A loop histidine, surrounded by side chains from both chains of an antibody Fv, is the most distinctive residue of this site on PduH from Rubrobacteraceae.

Target sequence: MPAAGRRNVTPDEPERPAIHVALGNEADERLYGRVAVGAEEEGIPCRLVPEEGSDAVALAFSAAGSSRLGVGVGVASGRVAVHERHMPAGRPVVATEAGDRAEDACRQAGSNAARLVIGVPLWLLQER

Starting Fv: VH: QVQLQQPGTDLVKPGASVKLSCKASGYIFTNKLTHWVKQRPGQGLEWIGNILPLTDIVNQNEKFKNKATLTVDKSSSTAYMHLSSLTSEDSAVYYCAIHSFIDNYWGQGTTLTVSS VL: DIVMTQSQKFMSTSVGDRVSVTCKASQNIKNFLAWYQQKPGQSPKALIYSATDRQSGVPDRFTGSGSGTDFTLTISDVQSEDLTEYFCEQDYSDPYTFGGGTKLEIK

All structures and binding outcomes here are computed predictions, with nothing measured experimentally. Numbering runs sequentially along each chain, without an antibody numbering scheme.

That histidine is target H86, flanked by R85, M87 and P88. The Fv also reaches target patches around R68 and G119 to L122. Each candidate is built from and compared with the baseline, the best design so far, initially the starting Fv.

## Candidate 1

Problem: Identify the impact of heavy-chain L33P+F101S+N104T on binding strength.

Solution: Predicted binding strength decreases sharply. Heavy-chain P33 keeps target M87 but trades H86 for E84. Heavy-chain S101 hydrogen-bonds to the target R68 backbone but misses P17, which phenylalanine reaches. Heavy-chain position 104 makes no lasting contact either way. Lost hydrophobic packing may be responsible, though no substitution is isolated.

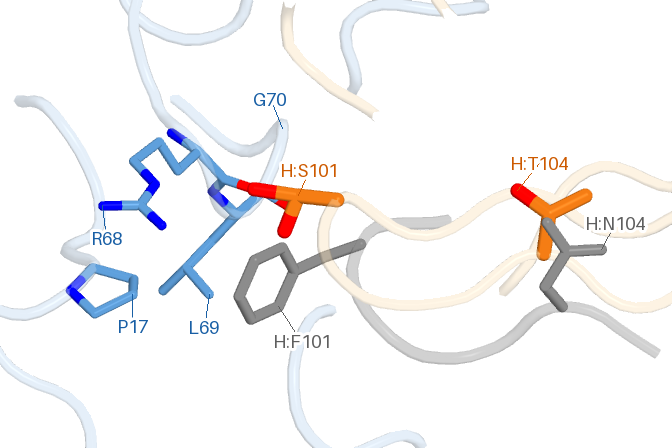
Heavy-chain F101S+N104T near target P17, R68 and L69, with old side chains gray, new ones orange and target residues blue. Only one of the repeated predictions is pictured each time, with dashes for its possible hydrogen bonds; only those that persist from model to model count as bonds in the text.

## Candidate 2

Problem: Does light-chain Y96F strengthen the binder's hold on the target?

Solution: No, predicted binding gets weaker. Either ring rests against target H86, and heavy-chain H99 now packs there too. Only a hydroxyl is removed, and the contacts do not explain the decline.

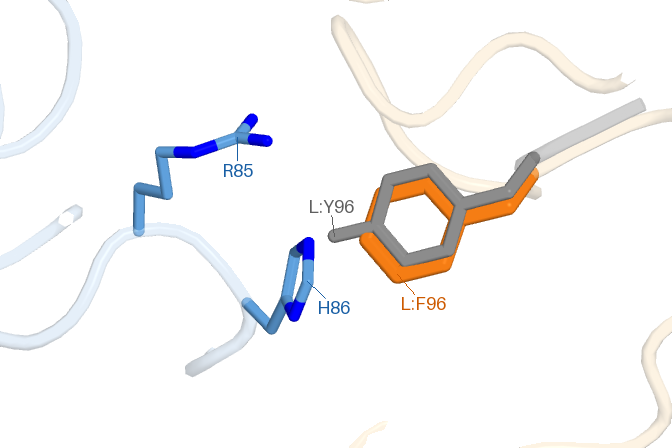
Light-chain Y96F beside target R85 and H86.

## Candidate 3

Problem: Judge heavy-chain I57Y+N59F with light-chain S50Y: does binding drop?

Solution: Yes, it is predicted to drop steeply. Heavy-chain F59 lies against target M87 and P88 but cannot make asparagine's hydrogen bond to the H86 backbone. Heavy-chain Y57 loses target P88, while light-chain Y50 makes fuller contact with target R68. The added rings apparently cannot compensate for a poorer fit to the histidine loop.

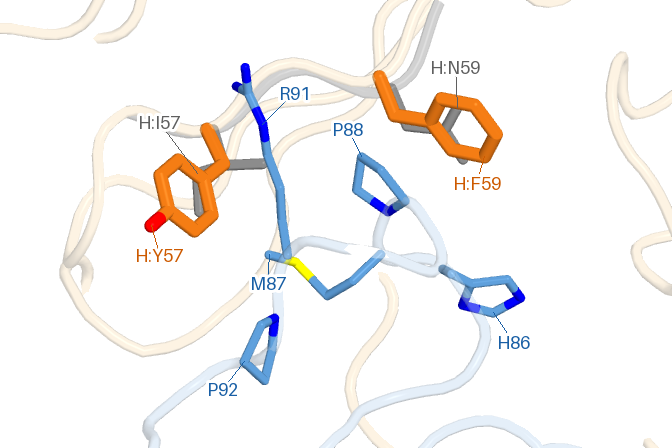
Heavy-chain I57Y+N59F near target H86, M87, P88 and R91.

## Candidate 4

Problem: Identify the impact of light-chain D91E on binding strength.

Solution: Computed binding strength decreases greatly. Light-chain D91 forms a salt bridge with target R85, hydrogen-bonds to it through the backbone, and both hydrogen-bonds to and packs against H86. Glutamate keeps the charge but adds a methylene, plausibly too much length for this network. The variant cannot be placed reliably, so its contacts are unknown.

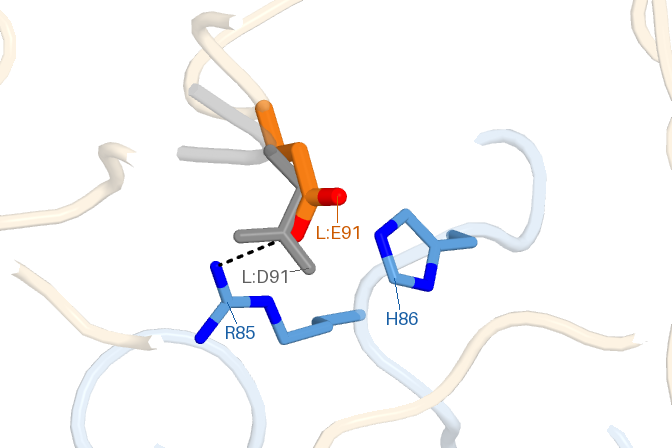
Light-chain D91E with target R85 and H86.

## Candidate 5

Problem: Does heavy-chain I57Y+N59I+F101Q strengthen the hold on the target?

Solution: No, modelled binding gets much weaker. No dependable binding arrangement emerges, leaving only the old contacts to reason from. Isoleucine cannot supply heavy-chain N59's hydrogen bond to target H86, and glutamine removes the ring covering target P17, R68 and L69. Tyrosine also adds bulk beside target P88. Any of these might contribute.

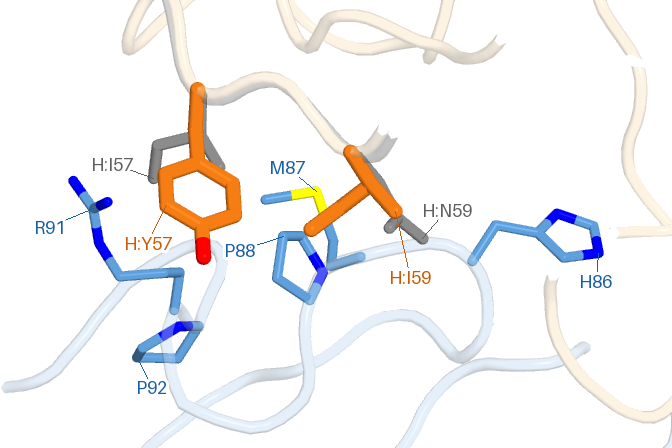
Heavy-chain I57Y+N59I, overlaid on the baseline's pose, near target H86, M87, P88 and R91.

## Candidate 6

Problem: Judge heavy-chain I57E+H99Y+F101Y: does binding drop?

Solution: Yes, predicted binding drops. Heavy-chain E57 gains a salt bridge with target R91 but gives up P88. Heavy-chain Y99 only grazes target H86, losing a backbone hydrogen bond. Heavy-chain Y101 bonds to the target R68 backbone while leaving P17. New polar contacts do not rescue the combination, and the cause remains unresolved.

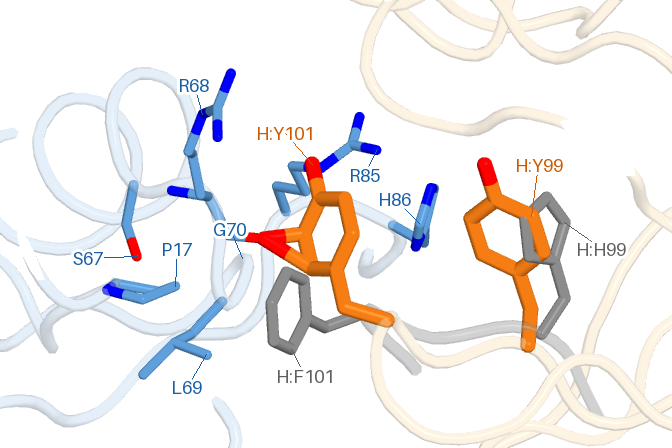
Heavy-chain H99Y+F101Y near target P17, R68, L69 and H86.

## Candidate 7

Problem: Identify the impact of heavy-chain N50L+L52F+N59S on binding strength.

Solution: Expected binding strength decreases. Both original asparagines hydrogen-bond to the target H86 backbone, whereas leucine merely packs against H86 and serine against P88. Heavy-chain F52 retains target M87 and V93, while heavy-chain H35 loses target H86. Removing the amides that hold the loop is a likely cost.

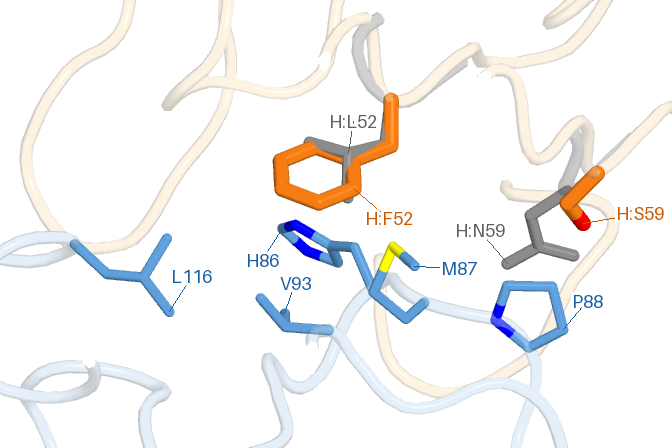
Heavy-chain L52F+N59S beside target H86, M87, P88 and V93.

## Candidate 8

Problem: Does heavy-chain H35F strengthen the hold on the target?

Solution: Yes, it strengthens predicted binding and joins the baseline. Both rings contact target H86, but phenylalanine may offer a better nonpolar surface, with no ring nitrogens needing partners. Heavy-chain L33 shifts from target M87 to E84, and heavy-chain N59 picks up M87. The gain comes despite losing the backbone hydrogen bond from heavy-chain H99 to target H86.

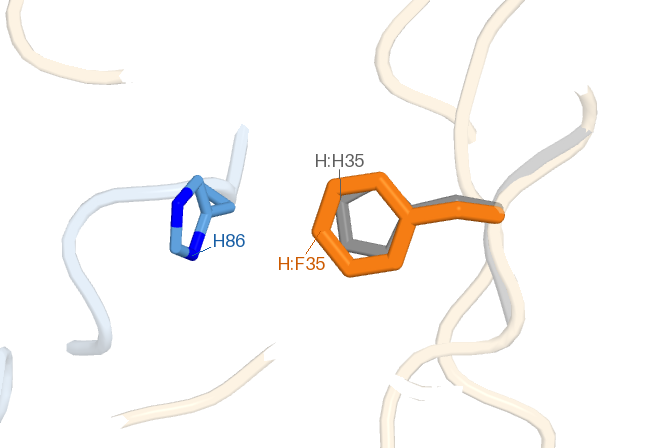
Heavy-chain H35F next to target H86.

## Candidate 9

Problem: Judge heavy-chain T55Y: does binding drop?

Solution: Yes, computed binding drops. Threonine skims target M87 and V93, and the larger tyrosine still only skims V93 and L124. Meanwhile heavy-chain N31 loses target L122 and heavy-chain L33 loses target E84. The ring may unsettle nearby packing while adding little itself.

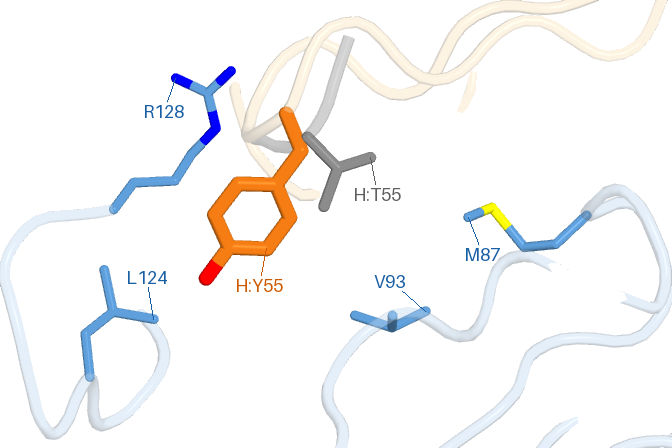
Heavy-chain T55Y near target M87, V93 and L124.

## Candidate 10

Problem: Identify the impact of heavy-chain I57V+V58T with light-chain Y96F on binding strength.

Solution: Predicted strength is essentially unaffected, so the baseline stands. The Fv shifts, yet heavy-chain V57 retains target M87, P88 and R91, heavy-chain position 58 stays marginal, and light-chain F96 still meets target H86. These contacts do not reveal why Y96F is tolerated here but costly in candidate 2.

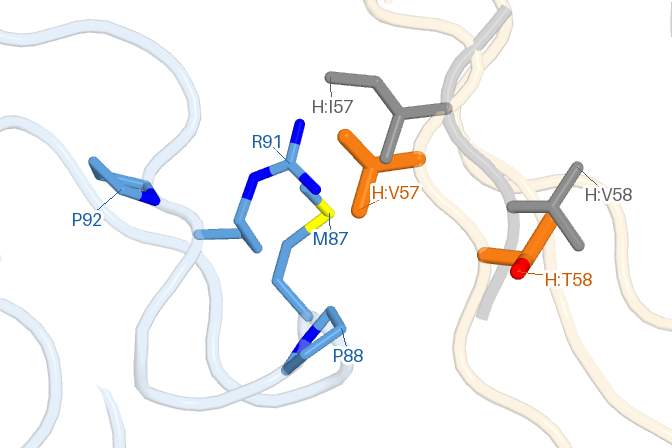
Heavy-chain I57V+V58T beside target M87, P88 and R91.

## Candidate 11

Problem: Does heavy-chain N31V+F101Y with light-chain Y92A strengthen the hold on the target?

Solution: Yes, modelled binding strengthens, and all three substitutions enter the baseline. Heavy-chain V31 gives up a hydrogen bond to the target V120 backbone but packs against G119 and V120 as well as L122. Valine plausibly suits this nonpolar stretch. Heavy-chain Y101 keeps target P17, R68 and L69, and light-chain A92, like tyrosine, only brushes target R85. No single substitution can be credited.

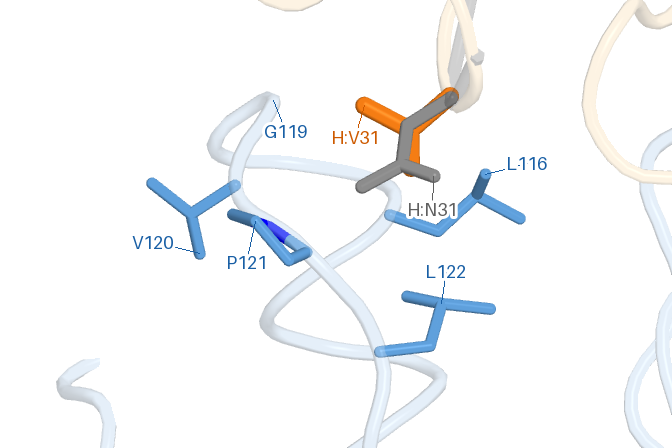
Heavy-chain N31V beside target G119, V120, P121 and L122.

## Candidate 12

Problem: Judge heavy-chain N50S+Y101R with light-chain Y96S: does binding drop?

Solution: Yes, it is expected to drop. Heavy-chain R101 hydrogen-bonds to the target backbone at A64, G65 and S67, but leaves P17 and L69 and brings positive charge near R85. Heavy-chain S50 loses the bond to target H86, and light-chain S96 exchanges H86 packing for a hydrogen bond to target R85. Repulsion and a looser histidine pocket may outweigh the new bonds.

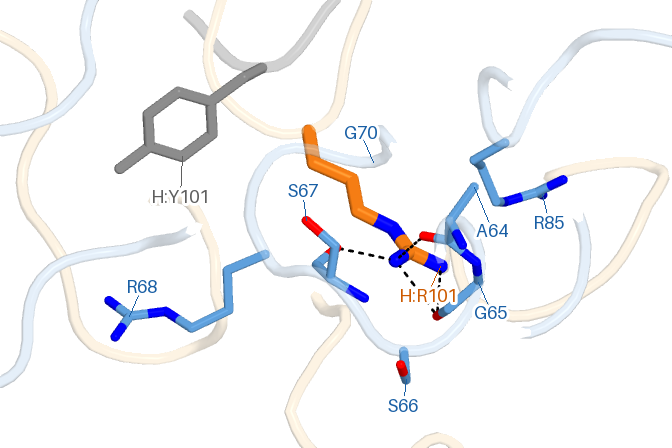
Heavy-chain Y101R near target A64, G65, S67, R68 and R85.

## Candidate 13

Problem: Identify the impact of heavy-chain V31W+I57W with light-chain K30L on binding strength.

Solution: Predicted strength decreases sharply. Heavy-chain W31 touches target P121 and L122 but leaves G119 and V120, while heavy-chain I28 loses target G119 and P121. Heavy-chain W57 loses target P88, and light-chain L30 lacks lysine's faint contact with target G65 and S66. The tryptophans may be too bulky to sit closely.

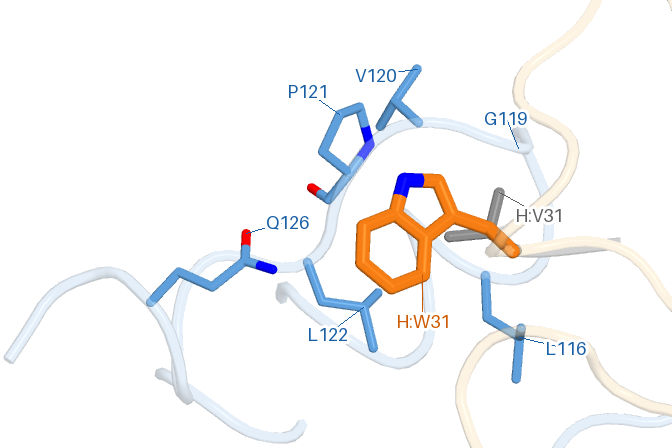
Heavy-chain V31W beside target G119, V120, P121 and L122.

## Candidate 14

Problem: Does heavy-chain I57V alone strengthen the hold on the target?

Solution: No, computed binding stays roughly where it was, and the baseline keeps isoleucine. Both branched side chains reach target M87, P88 and R91, suggesting that the extra carbon contributes little.

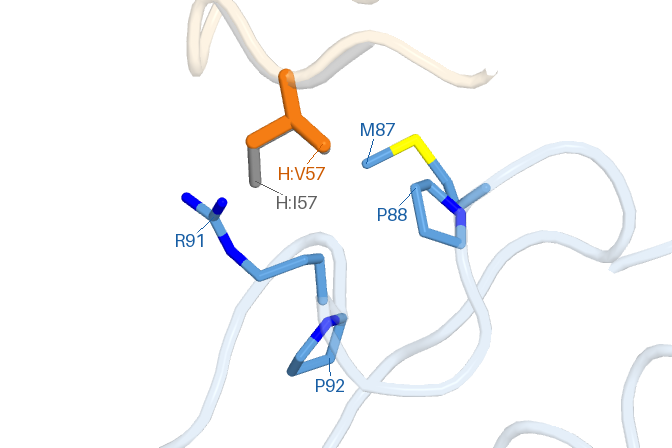
Heavy-chain I57V near target M87, P88 and R91.

## Candidate 15

Problem: Judge light-chain D53T: does binding drop?

Solution: No, it is predicted to hold steady, and the baseline keeps aspartate. A salt bridge with target R68 gives way to a glancing touch. The charge pair seems to offer little net benefit, perhaps because water serves both partners nearly as well.

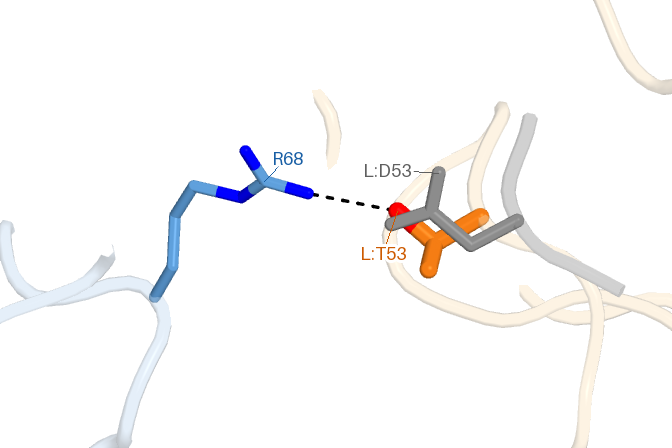
Light-chain D53T beside target R68.

## What does this target want from a binder?

The best design carries heavy-chain N31V+H35F+F101Y and light-chain Y92A. It is predicted to bind far better than the starting Fv, with a confidently modelled interface.

Final Fv: VH: QVQLQQPGTDLVKPGASVKLSCKASGYIFTVKLTFWVKQRPGQGLEWIGNILPLTDIVNQNEKFKNKATLTVDKSSSTAYMHLSSLTSEDSAVYYCAIHSYIDNYWGQGTTLTVSS VL: DIVMTQSQKFMSTSVGDRVSVTCKASQNIKNFLAWYQQKPGQSPKALIYSATDRQSGVPDRFTGSGSGTDFTLTISDVQSEDLTEYFCEQDASDPYTFGGGTKLEIK

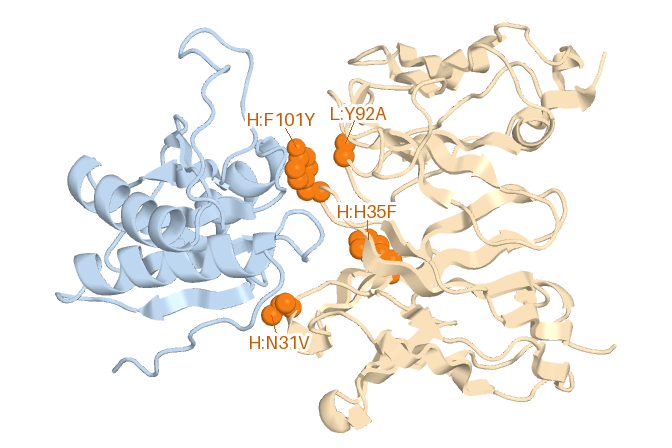
The whole final complex, with the target pale blue, the binder pale orange and side chains that differ from the start as orange spheres.

The predictions favor enclosing target H86 with heavy-chain L33 and F35 and light-chain Y96, while the amides of heavy-chain N50 and N59 hold its backbone. They also favor the short acid of light-chain D91, which engages both target R85 and H86.

Around this center, they favor compact hydrophobic side chains: heavy-chain I28 and V31 along target G119 to L122, heavy-chain L52 against target M87 and V93, and isoleucine or valine at heavy-chain 57. An aromatic ring at heavy-chain 101 covers target P17, R68 and L69. Several of these preferences rest only on contacts or combined substitutions. The salt bridge from light-chain D53 appears dispensable.

The predictions argue against lengthening light-chain D91 or placing tyrosine at heavy-chain 55. Less directly, they discourage large rings at heavy-chain 31 and 57, removing the amides that hold the loop, and adding positive charge near target R85.